# Editing a minibinder against a fungal acyl carrier protein

The starting design is a helical, 87-residue minibinder that rests mainly through its third helix on an acyl carrier protein from Ascomycota. All structures and binding outcomes here are computed predictions, not laboratory measurements.

Target sequence: MLSRCASLFRGFRAAPAVRTSLRYYSVARPDAESRILKVVSSFDKVKNAGVQVTPNSTFSKDLGLDSLDSVEVVMAIEEEFSLQIPDNDADEIKSVSDAIKYISNAKDAK

Starting design: SREEAERYKEMIYELFEQFVRFFRDRDRDDEEEFLRIREEFEDLIEILERMDDREFRRLARLAKRFLRKFEKEFRKRIRRRRRRARQ

Co-folded model of the target and the binder:
Amino acid sequence: MLSRCASLFRGFRAAPAVRTSLRYYSVARPDAESRILKVVSSFDKVKNAGVQVTPNSTFSKDLGLDSLDSVEVVMAIEEEFSLQIPDNDADEIKSVSDAIKYISNAKDAK
Amino acid sequence: SREEAERYKEMIYELFEQFVRFFRDRDRDDEEEFLRIREEFEDLIEILERMDDREFRRLARLAKRFLRKFEKEFRKRIRRRRRRARQ
């Protein structure tokens, strides 16, 4: 009952000081993929389900995440790459591959 | 304050639970309940943004995005209800 809201308050914490440096170009796709897979795999609901996360995993069908979980995952990705995704773009991120594509093309991702 | 922050987190938790229960019952289309939840989220967001704190700003963004998902889902339910009423 309370686990989903607890994950809202215990979500991904920003790594201290690592790679907040001045990168002003897009993140290479392999780097984005590796880091996104780590963020999504670290999400409590995904870990507890024991589901393997792949680049093709959809948040809803493959990972069992509801629309609230998806918002949390996207926000955790924003924190990982130090950017804010516009709401309309965030609404369209429904899979790991969607996130990889967005981050790979984002000029302000770090 | 820390105690004030914990109180607002509990309020957010309660609103999200109401939202989840509403969403999980896909046939639930009570417009008054939806509008009540929406108003509570909007009031809470305003409070969180006034706190001028990084964590509260993050929670406000989270609540705003949850509300967007909620509004989209409810519009679909209202359209389904109106289609059934025309048949």
């Amino acid at each position: 009952m309370l686990s989903r809201c607890a994950s809202l308050f215990r979500g991904f914490r920003a790594a201290p000081a690592v790679r907040t440096s001045l990168r002003y170009y897009s993140v290479a796709r392999p780097d984005a993929e590796s880091r996104i897979l780590k963020v999504v795999s670290s999400f409590d609901k995904v870990k507890n389900a024991g589901v393997q996360v792949t680049p093709n995993s959809t948040f809803s069908k493959d990972l069992g995440l509801d629309s609230l979980d998806s918002v949390e995952v996207v926000m955790a990705i924003e924190e990982e790459f130090s950017l804010q995704i516009p709401d309309n773009d965030a609404d369209e991120i429904k899979s790991v591959s969607d996130a990889i594509k967005y981050i790979s093309n984002a000029k302000d991702a770090k | 304050s820390r105690e004030e922050a914990e109180r607002y987190k509990e309020m957010i938790y309660e609103l999200f639970e109401q939202f989840v229960r509403f969403f999980r019952d896909r046939d639930r289309d009570d417009e008054e309940e939806f509008l009540r939840i929406r108003e509570e989220f909007e009031d809470l967001i305003e409070i969180l943004e006034r706190m001028d704190d990084r964590e509260f700003r993050r929670l406000a963004r989270l609540a705003k995005r949850f509300l967007r998902k909620f509004e989209k889902e409810f519009r679909k339910r209202i359209r389904r209800r109106r289609r059934r009423a025309r048949q």

On binder helix 3, Arg58, Arg61, Arg65, Arg68 and Lys72 form salt bridges with an acidic target patch comprising Glu78, Glu79, Asp87 and Asp91. Binder Leu62, Phe66 and Lys69 together cover the target's hydrophobic Leu68, Val71 and Met75. From binder helix 1, Phe19 and Val20 also reach target Leu68.

Each variant is made from, and compared with, the best design so far, called the parent sequence. Edits always name binder residues.

## Leu62Val + Arg65Trp

Binder Leu62 touches target Glu72 and Met75. Binder Arg65 touches target Val71, pairs with Glu78 and Asp87, and hydrogen-bonds to the Ile85 backbone. What would you expect these edits to do to binding?

Result: Probably weaken it greatly. No reliable binding arrangement is predicted. Tryptophan cannot replace arginine's salt bridges, a likely cost, though the shorter valine may contribute.

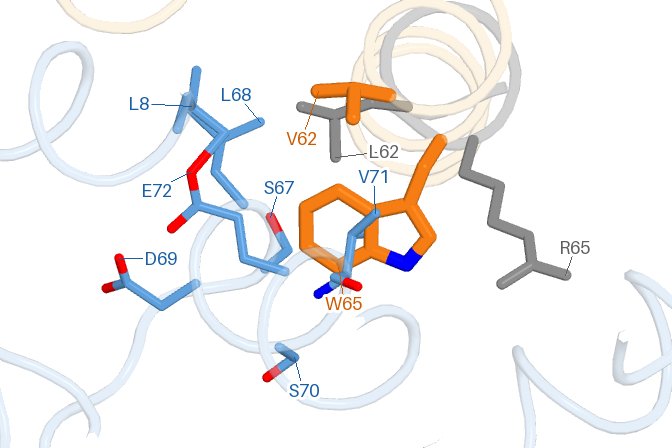
Leu62Val + Arg65Trp overlaid on the parent's pose near target Leu68, Val71 and Glu72, with old side chains gray, new ones orange and target residues blue. Each close-up shows one of several predicted models, with close polar atoms joined by dashes; the discussion ignores those that don't recur across predictions.

## Arg58Tyr + Lys72Gln

Binder Arg58 and Lys72 pair with target Glu79 and Asp91, respectively. How do these edits affect recognition of the target?

Result: Predicted recognition improves, and this becomes the parent sequence. Tyr58 lies against target Met75 and Glu79, while Gln72 only grazes target Asp91. The added aromatic packing may outweigh the lost salt bridges.

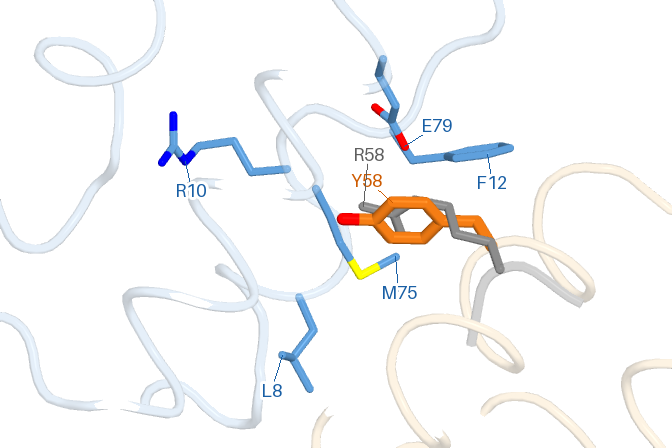
Arg58Tyr with target Met75 and Glu79.

## Glu10Asp + Lys69Asn

Binder Glu10, in helix 1, has no lasting target contact. Binder Lys69 now touches target Ser67 and Val71 and pairs with Asp91. Which way do you predict affinity shifts?

Result: Downward; affinity likely drops sharply. Asn69 only brushes target Ser67, and the binder shifts, with its Phe16 replacing Phe19 and Phe23 against target Leu68. Asparagine may be too short and polar to cover target Val71.

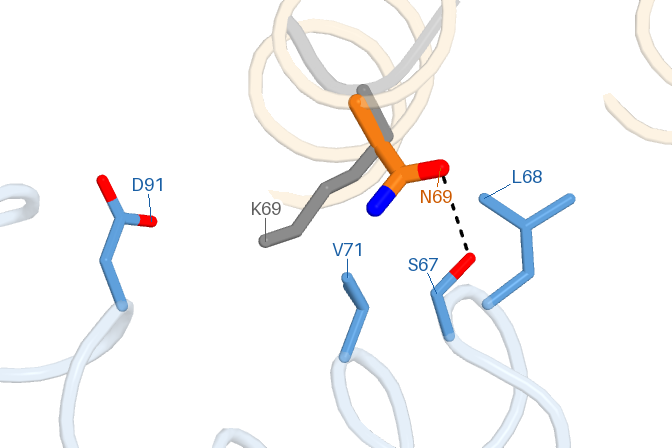
Lys69Asn with target Ser67, Val71 and Asp91.

## Tyr13Gln + Lys76Arg

Neither Tyr13 in binder helix 1 nor Lys76 in helix 3 consistently touches the target. Would these edits help or hurt the interaction?

Result: Help, according to the prediction, and both are carried forward. Neither new residue makes a steady contact either, so the contacts do not explain the gain.

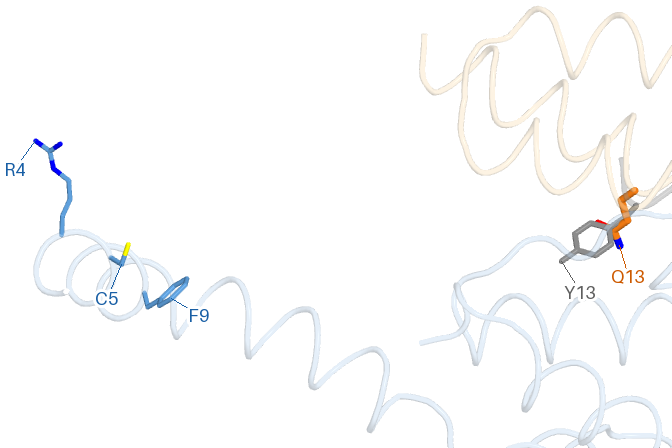
Tyr13Gln with target Arg4, Cys5 and Phe9.

## Val20Arg + Phe23Leu

In binder helix 1, Val20 now grazes target Leu68, and Phe23 rests against it. Claim: this variant and the parent sequence bind about equally. True or false?

Result: False; the variant is predicted to bind worse. Arg20 touches target Leu68 and pairs with Asp66 and Asp69, but binder Arg24 loses those same partners. Leu23 merely skims target Ser67. The variant seems to surrender aromatic packing while only reassigning salt bridges.

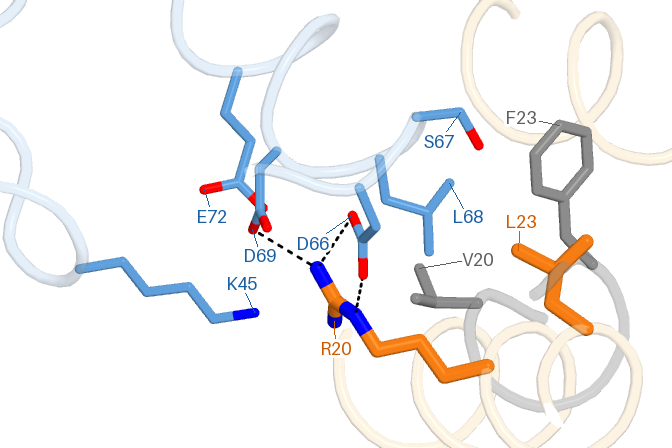
Val20Arg + Phe23Leu with target Asp66, Leu68 and Asp69.

## Val20Arg + Phe74His

Binder Val20 lightly touches target Leu68, while Phe74, in binder helix 3, has no steady target partner. What, if anything, should happen to binding strength?

Result: It is predicted to weaken. Arg20 meets target Leu68 and pairs with Asp66 and Glu72, but approaches the positive Lys45. His74 stays off the interface. Both Arg20 variants lose ground, suggesting that arginine suits this position poorly, though neither isolates it.

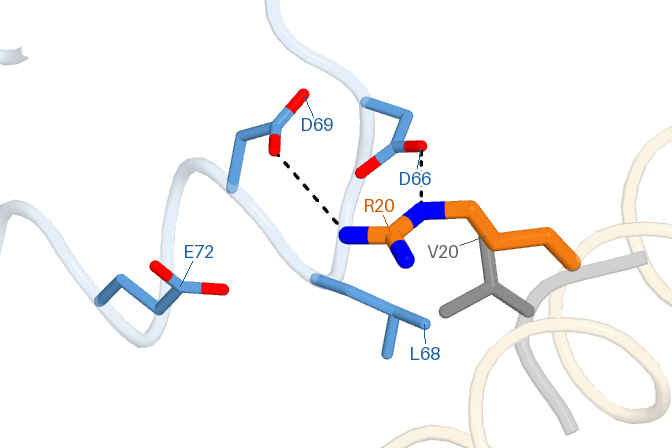
Val20Arg with target Asp66, Leu68 and Glu72.

## Phe19Met + Arg77Met

Binder Phe19 leans on target Leu68, and Arg77, in binder helix 3, makes no regular target contact. Can you work out the effect on recognition?

Result: Predicted recognition suffers badly. Met19 scarcely reaches target Leu68 and Met77 finds no partner, though binder Gln13 and Leu62 gain contacts with target Cys5 and Leu8. Flexible methionine may support this face less well than a rigid ring.

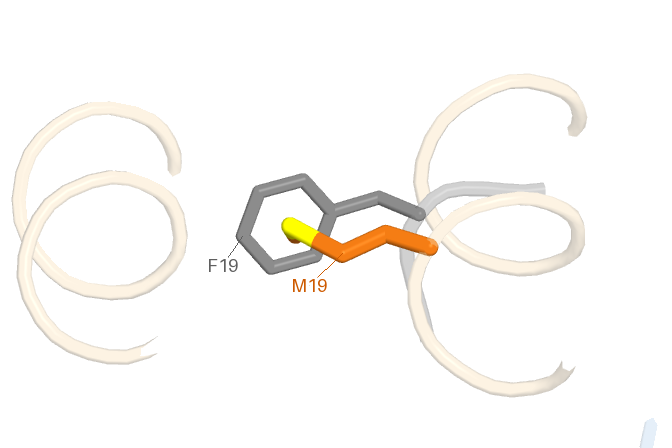
Phe19Met, with no target residue near enough to draw.

## Arg61Met + Leu62Tyr

Binder Arg61 touches target Met75 and Gln84 and pairs with Glu78. Binder Leu62 also meets target Met75. In which direction does affinity move?

Result: Steeply downward in the prediction, with no dependable placement of the binder. Methionine removes a charge facing the acidic patch, and tyrosine may crowd target Met75; either could be responsible.

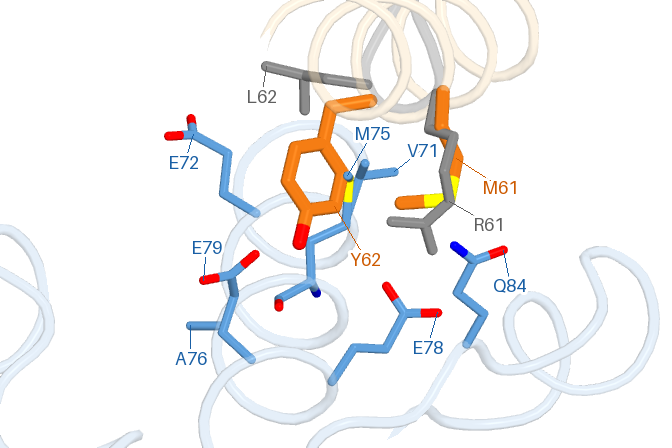
Arg61Met + Leu62Tyr overlaid on the parent's pose near target Met75, Glu78 and Gln84.

## Phe19Met + Phe23Leu

Both binder phenylalanines sit against target Leu68. Would nonaromatic replacements help or hurt?

Result: Hurt, by a large predicted margin. Both new residues still touch target Leu68, joined by binder Phe16, while binder Arg24 loses its bridge to target Asp69. Hydrophobic contact alone appears insufficient, so ring shape may matter.

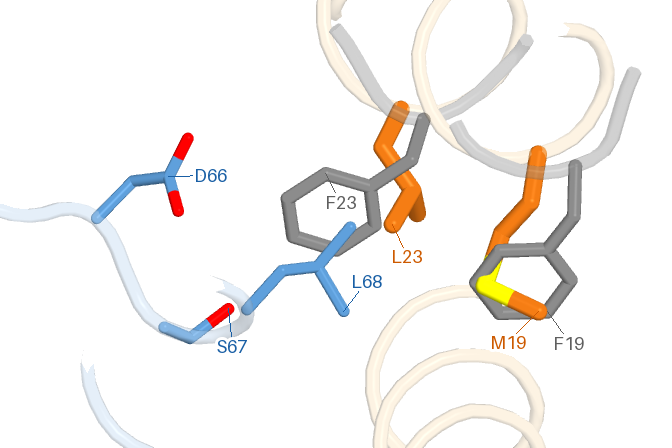
Phe19Met + Phe23Leu with target Asp66, Ser67 and Leu68.

## Phe19Val + Arg24Leu

Binder Phe19 contacts target Leu68. Binder Arg24 bridges target Asp66 and Asp69, close to Lys45. Claim: these edits leave binding about equal. True or false?

Result: False; modelled binding is far worse. Val19 still reaches target Leu68, but Leu24 has no stable contact. Losing the salt bridges and the ring probably outweighs any relief from repulsion by target Lys45.

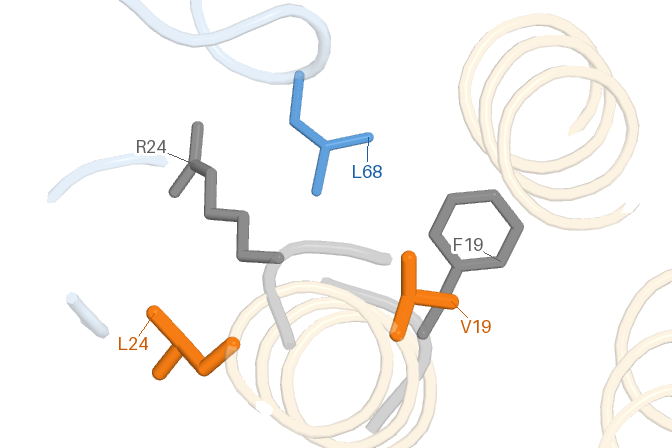
Phe19Val + Arg24Leu with target Leu68.

## Lys69Leu + Phe70Leu

Binder Lys69 touches target Ser67 and Val71 and pairs with Asp91. Its binder neighbour Phe70 lacks a steady target contact. What would you expect for binding strength?

Result: It is predicted to strengthen, and both edits join the parent sequence. Leu69 gives up the salt bridge but covers target Ser67, Leu68 and Val71. Binder Val20 gains packing against target Leu68 as binder Phe19 loses it. Position 69 seems to need nonpolar surface more than charge, though Leu70 may contribute indirectly.

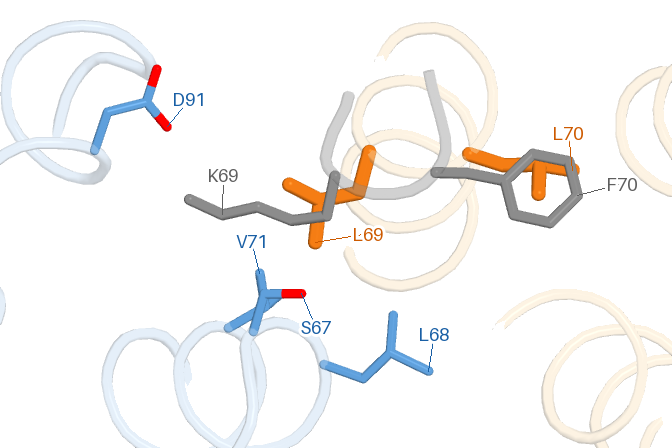
Lys69Leu + Phe70Leu with target Ser67, Leu68, Val71 and Asp91.

## Phe16Ala + Arg38Lys

Neither Phe16 in binder helix 1 nor Arg38 in helix 2 maintains a target contact. How does recognition respond?

Result: It suffers greatly in the prediction. Ala16 touches target Leu68, but binder Val20 and Phe23 let go of it. Lys38 remains uninvolved. The large Phe16 ring may help hold helix 1 in position.

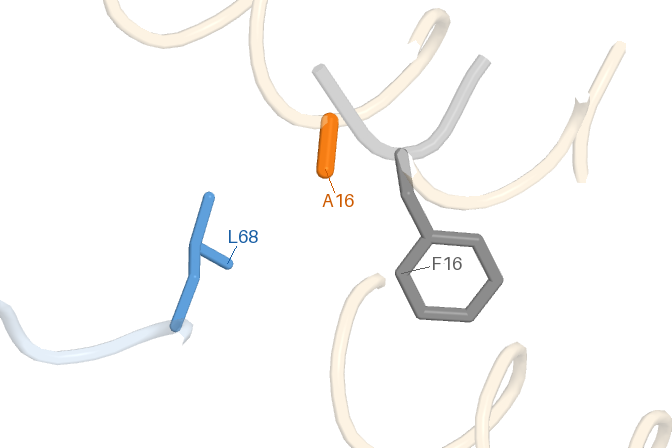
Phe16Ala with target Leu68.

## Tyr58Leu + Arg61Tyr

Binder Tyr58 covers target Met75 and Glu79. Binder Arg61 touches target Met75 and Gln84 and now bridges both Glu78 and Glu79. Can you predict the shift in affinity?

Result: Downward; affinity likely falls a long way, and no convincing complex emerges. Losing arginine's charge beside the glutamates is a plausible cause, but cannot be separated from losing the ring at position 58.

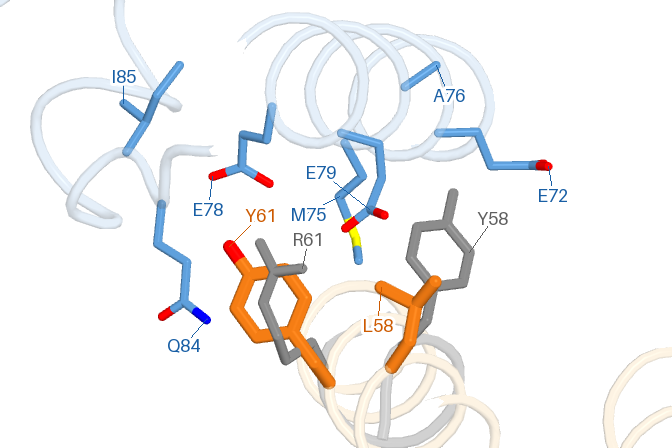
Tyr58Leu + Arg61Tyr overlaid on the parent's pose near target Met75, Glu78 and Glu79.

## Leu62Phe + Arg65Ile

Binder Leu62 and Arg65 both now touch target Met75, and the arginine retains target Val71, Glu78, Ile85 and Asp87. Would a more hydrophobic pair help or hurt?

Result: Hurt severely, by prediction, leaving the binder's position uncertain. Isoleucine's side chain offers neither salt bridges nor a hydrogen bond, and phenylalanine may be too bulky.

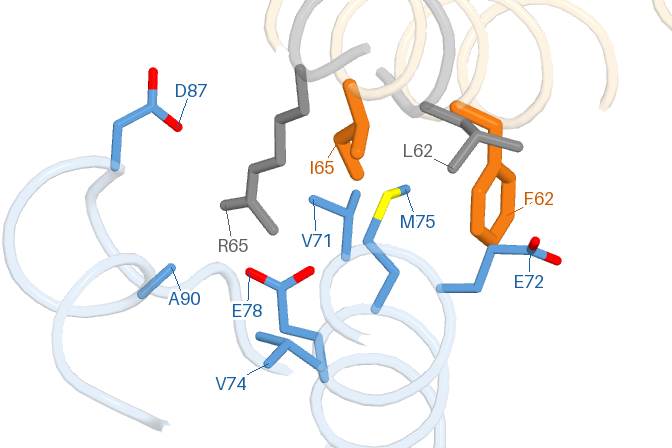
Leu62Phe + Arg65Ile overlaid on the parent's pose near target Met75, Glu78 and Asp87.

## Phe23Val + Arg65Val

Binder Phe23 meets target Leu68, while binder Arg65 links target Glu78, Asp87 and the Ile85 backbone. Claim: the variant binds about as well as the parent sequence. True or false?

Result: False; computed binding is much worse, without a trustworthy pose. Valine probably lacks the reach for either role, and it carries no charge.

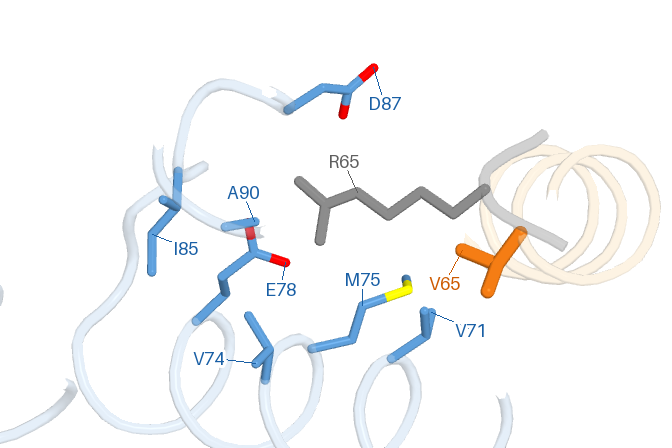
Arg65Val overlaid on the parent's pose near target Glu78, Ile85 and Asp87.

## Arg61Lys + Arg68Glu

Binder Arg61 pairs with target Glu78 and Glu79, and binder Arg68 with target Asp87 and Asp91. What should these edits do to binding?

Result: Probably weaken it greatly; the prediction settles on no clear arrangement. Lysine preserves the charge at position 61, so repulsion between binder Glu68 and the target's aspartates is the likelier, though unproven, explanation.

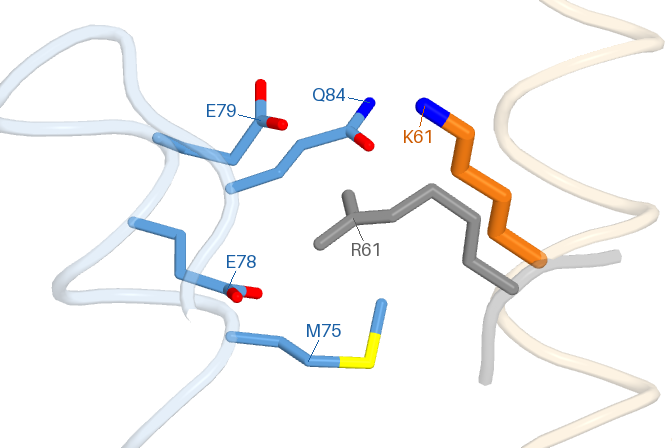
Arg61Lys overlaid on the parent's pose near target Glu78 and Glu79.

## Leu62Val + Arg65Tyr

Binder Leu62 rests on target Met75, while binder Arg65 spans target Val71, Met75, Glu78, Ile85 and Asp87. What is the effect on recognition?

Result: Predicted recognition suffers heavily, and no credible docking remains. Tyrosine can donate a hydrogen bond but presumably cannot replace arginine's charge, and valine may leave a gap.

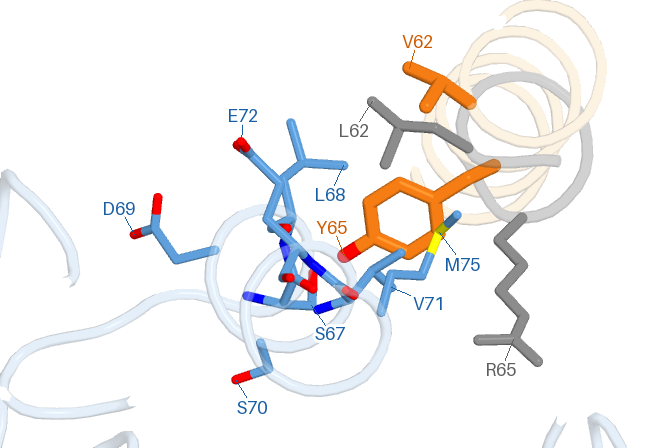
Leu62Val + Arg65Tyr overlaid on the parent's pose near target Val71, Glu72 and Met75.

## The final design and what the target favors

The best design carries Tyr13Gln + Arg58Tyr + Lys69Leu + Phe70Leu + Lys72Gln + Lys76Arg. Its interface is confidently modelled, and it is predicted to bind far better than the start.

Final sequence: SREEAERYKEMIQELFEQFVRFFRDRDRDDEEEFLRIREEFEDLIEILERMDDREFRYLARLAKRFLRLLEQEFRRRIRRRRRRARQ

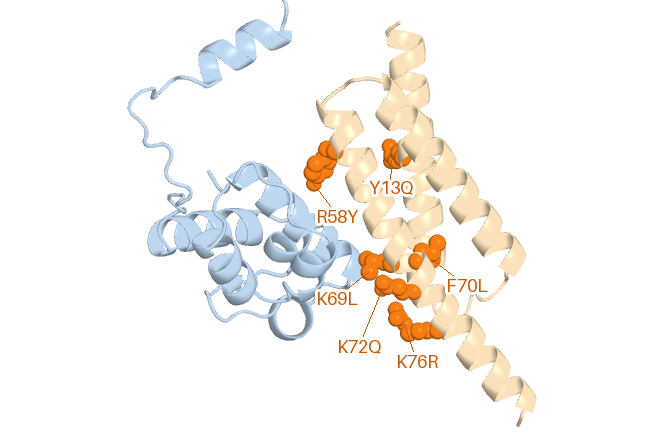
The final complex, with the target pale blue, the binder pale orange and side chains that differ from the start as orange spheres.

The predictions favor a hydrophobic centre bordered by arginines. Binder Arg61, Arg65 and Arg68 engage target Glu78, Glu79, Asp87 and Asp91. Binder Arg54 adds a bridge to target Glu79, and binder Arg24 serves target Asp66 and Asp69. In the centre, binder Tyr58 and Leu62 cover target Met75, while binder Phe66 and Leu69 cover target Leu68 and Val71. On binder helix 1, the favored arrangement is a small nonpolar residue at 20 and aromatic rings at 16, 19 and 23, even where a ring makes no direct contact.

Because the edits come in pairs, these individual preferences are inferences. The predictions argue most consistently against replacing binder Arg65 with an uncharged residue. They also discourage an acid at binder position 68, a short polar residue at 69, arginine at 20, replacing Arg61 and resizing Leu62.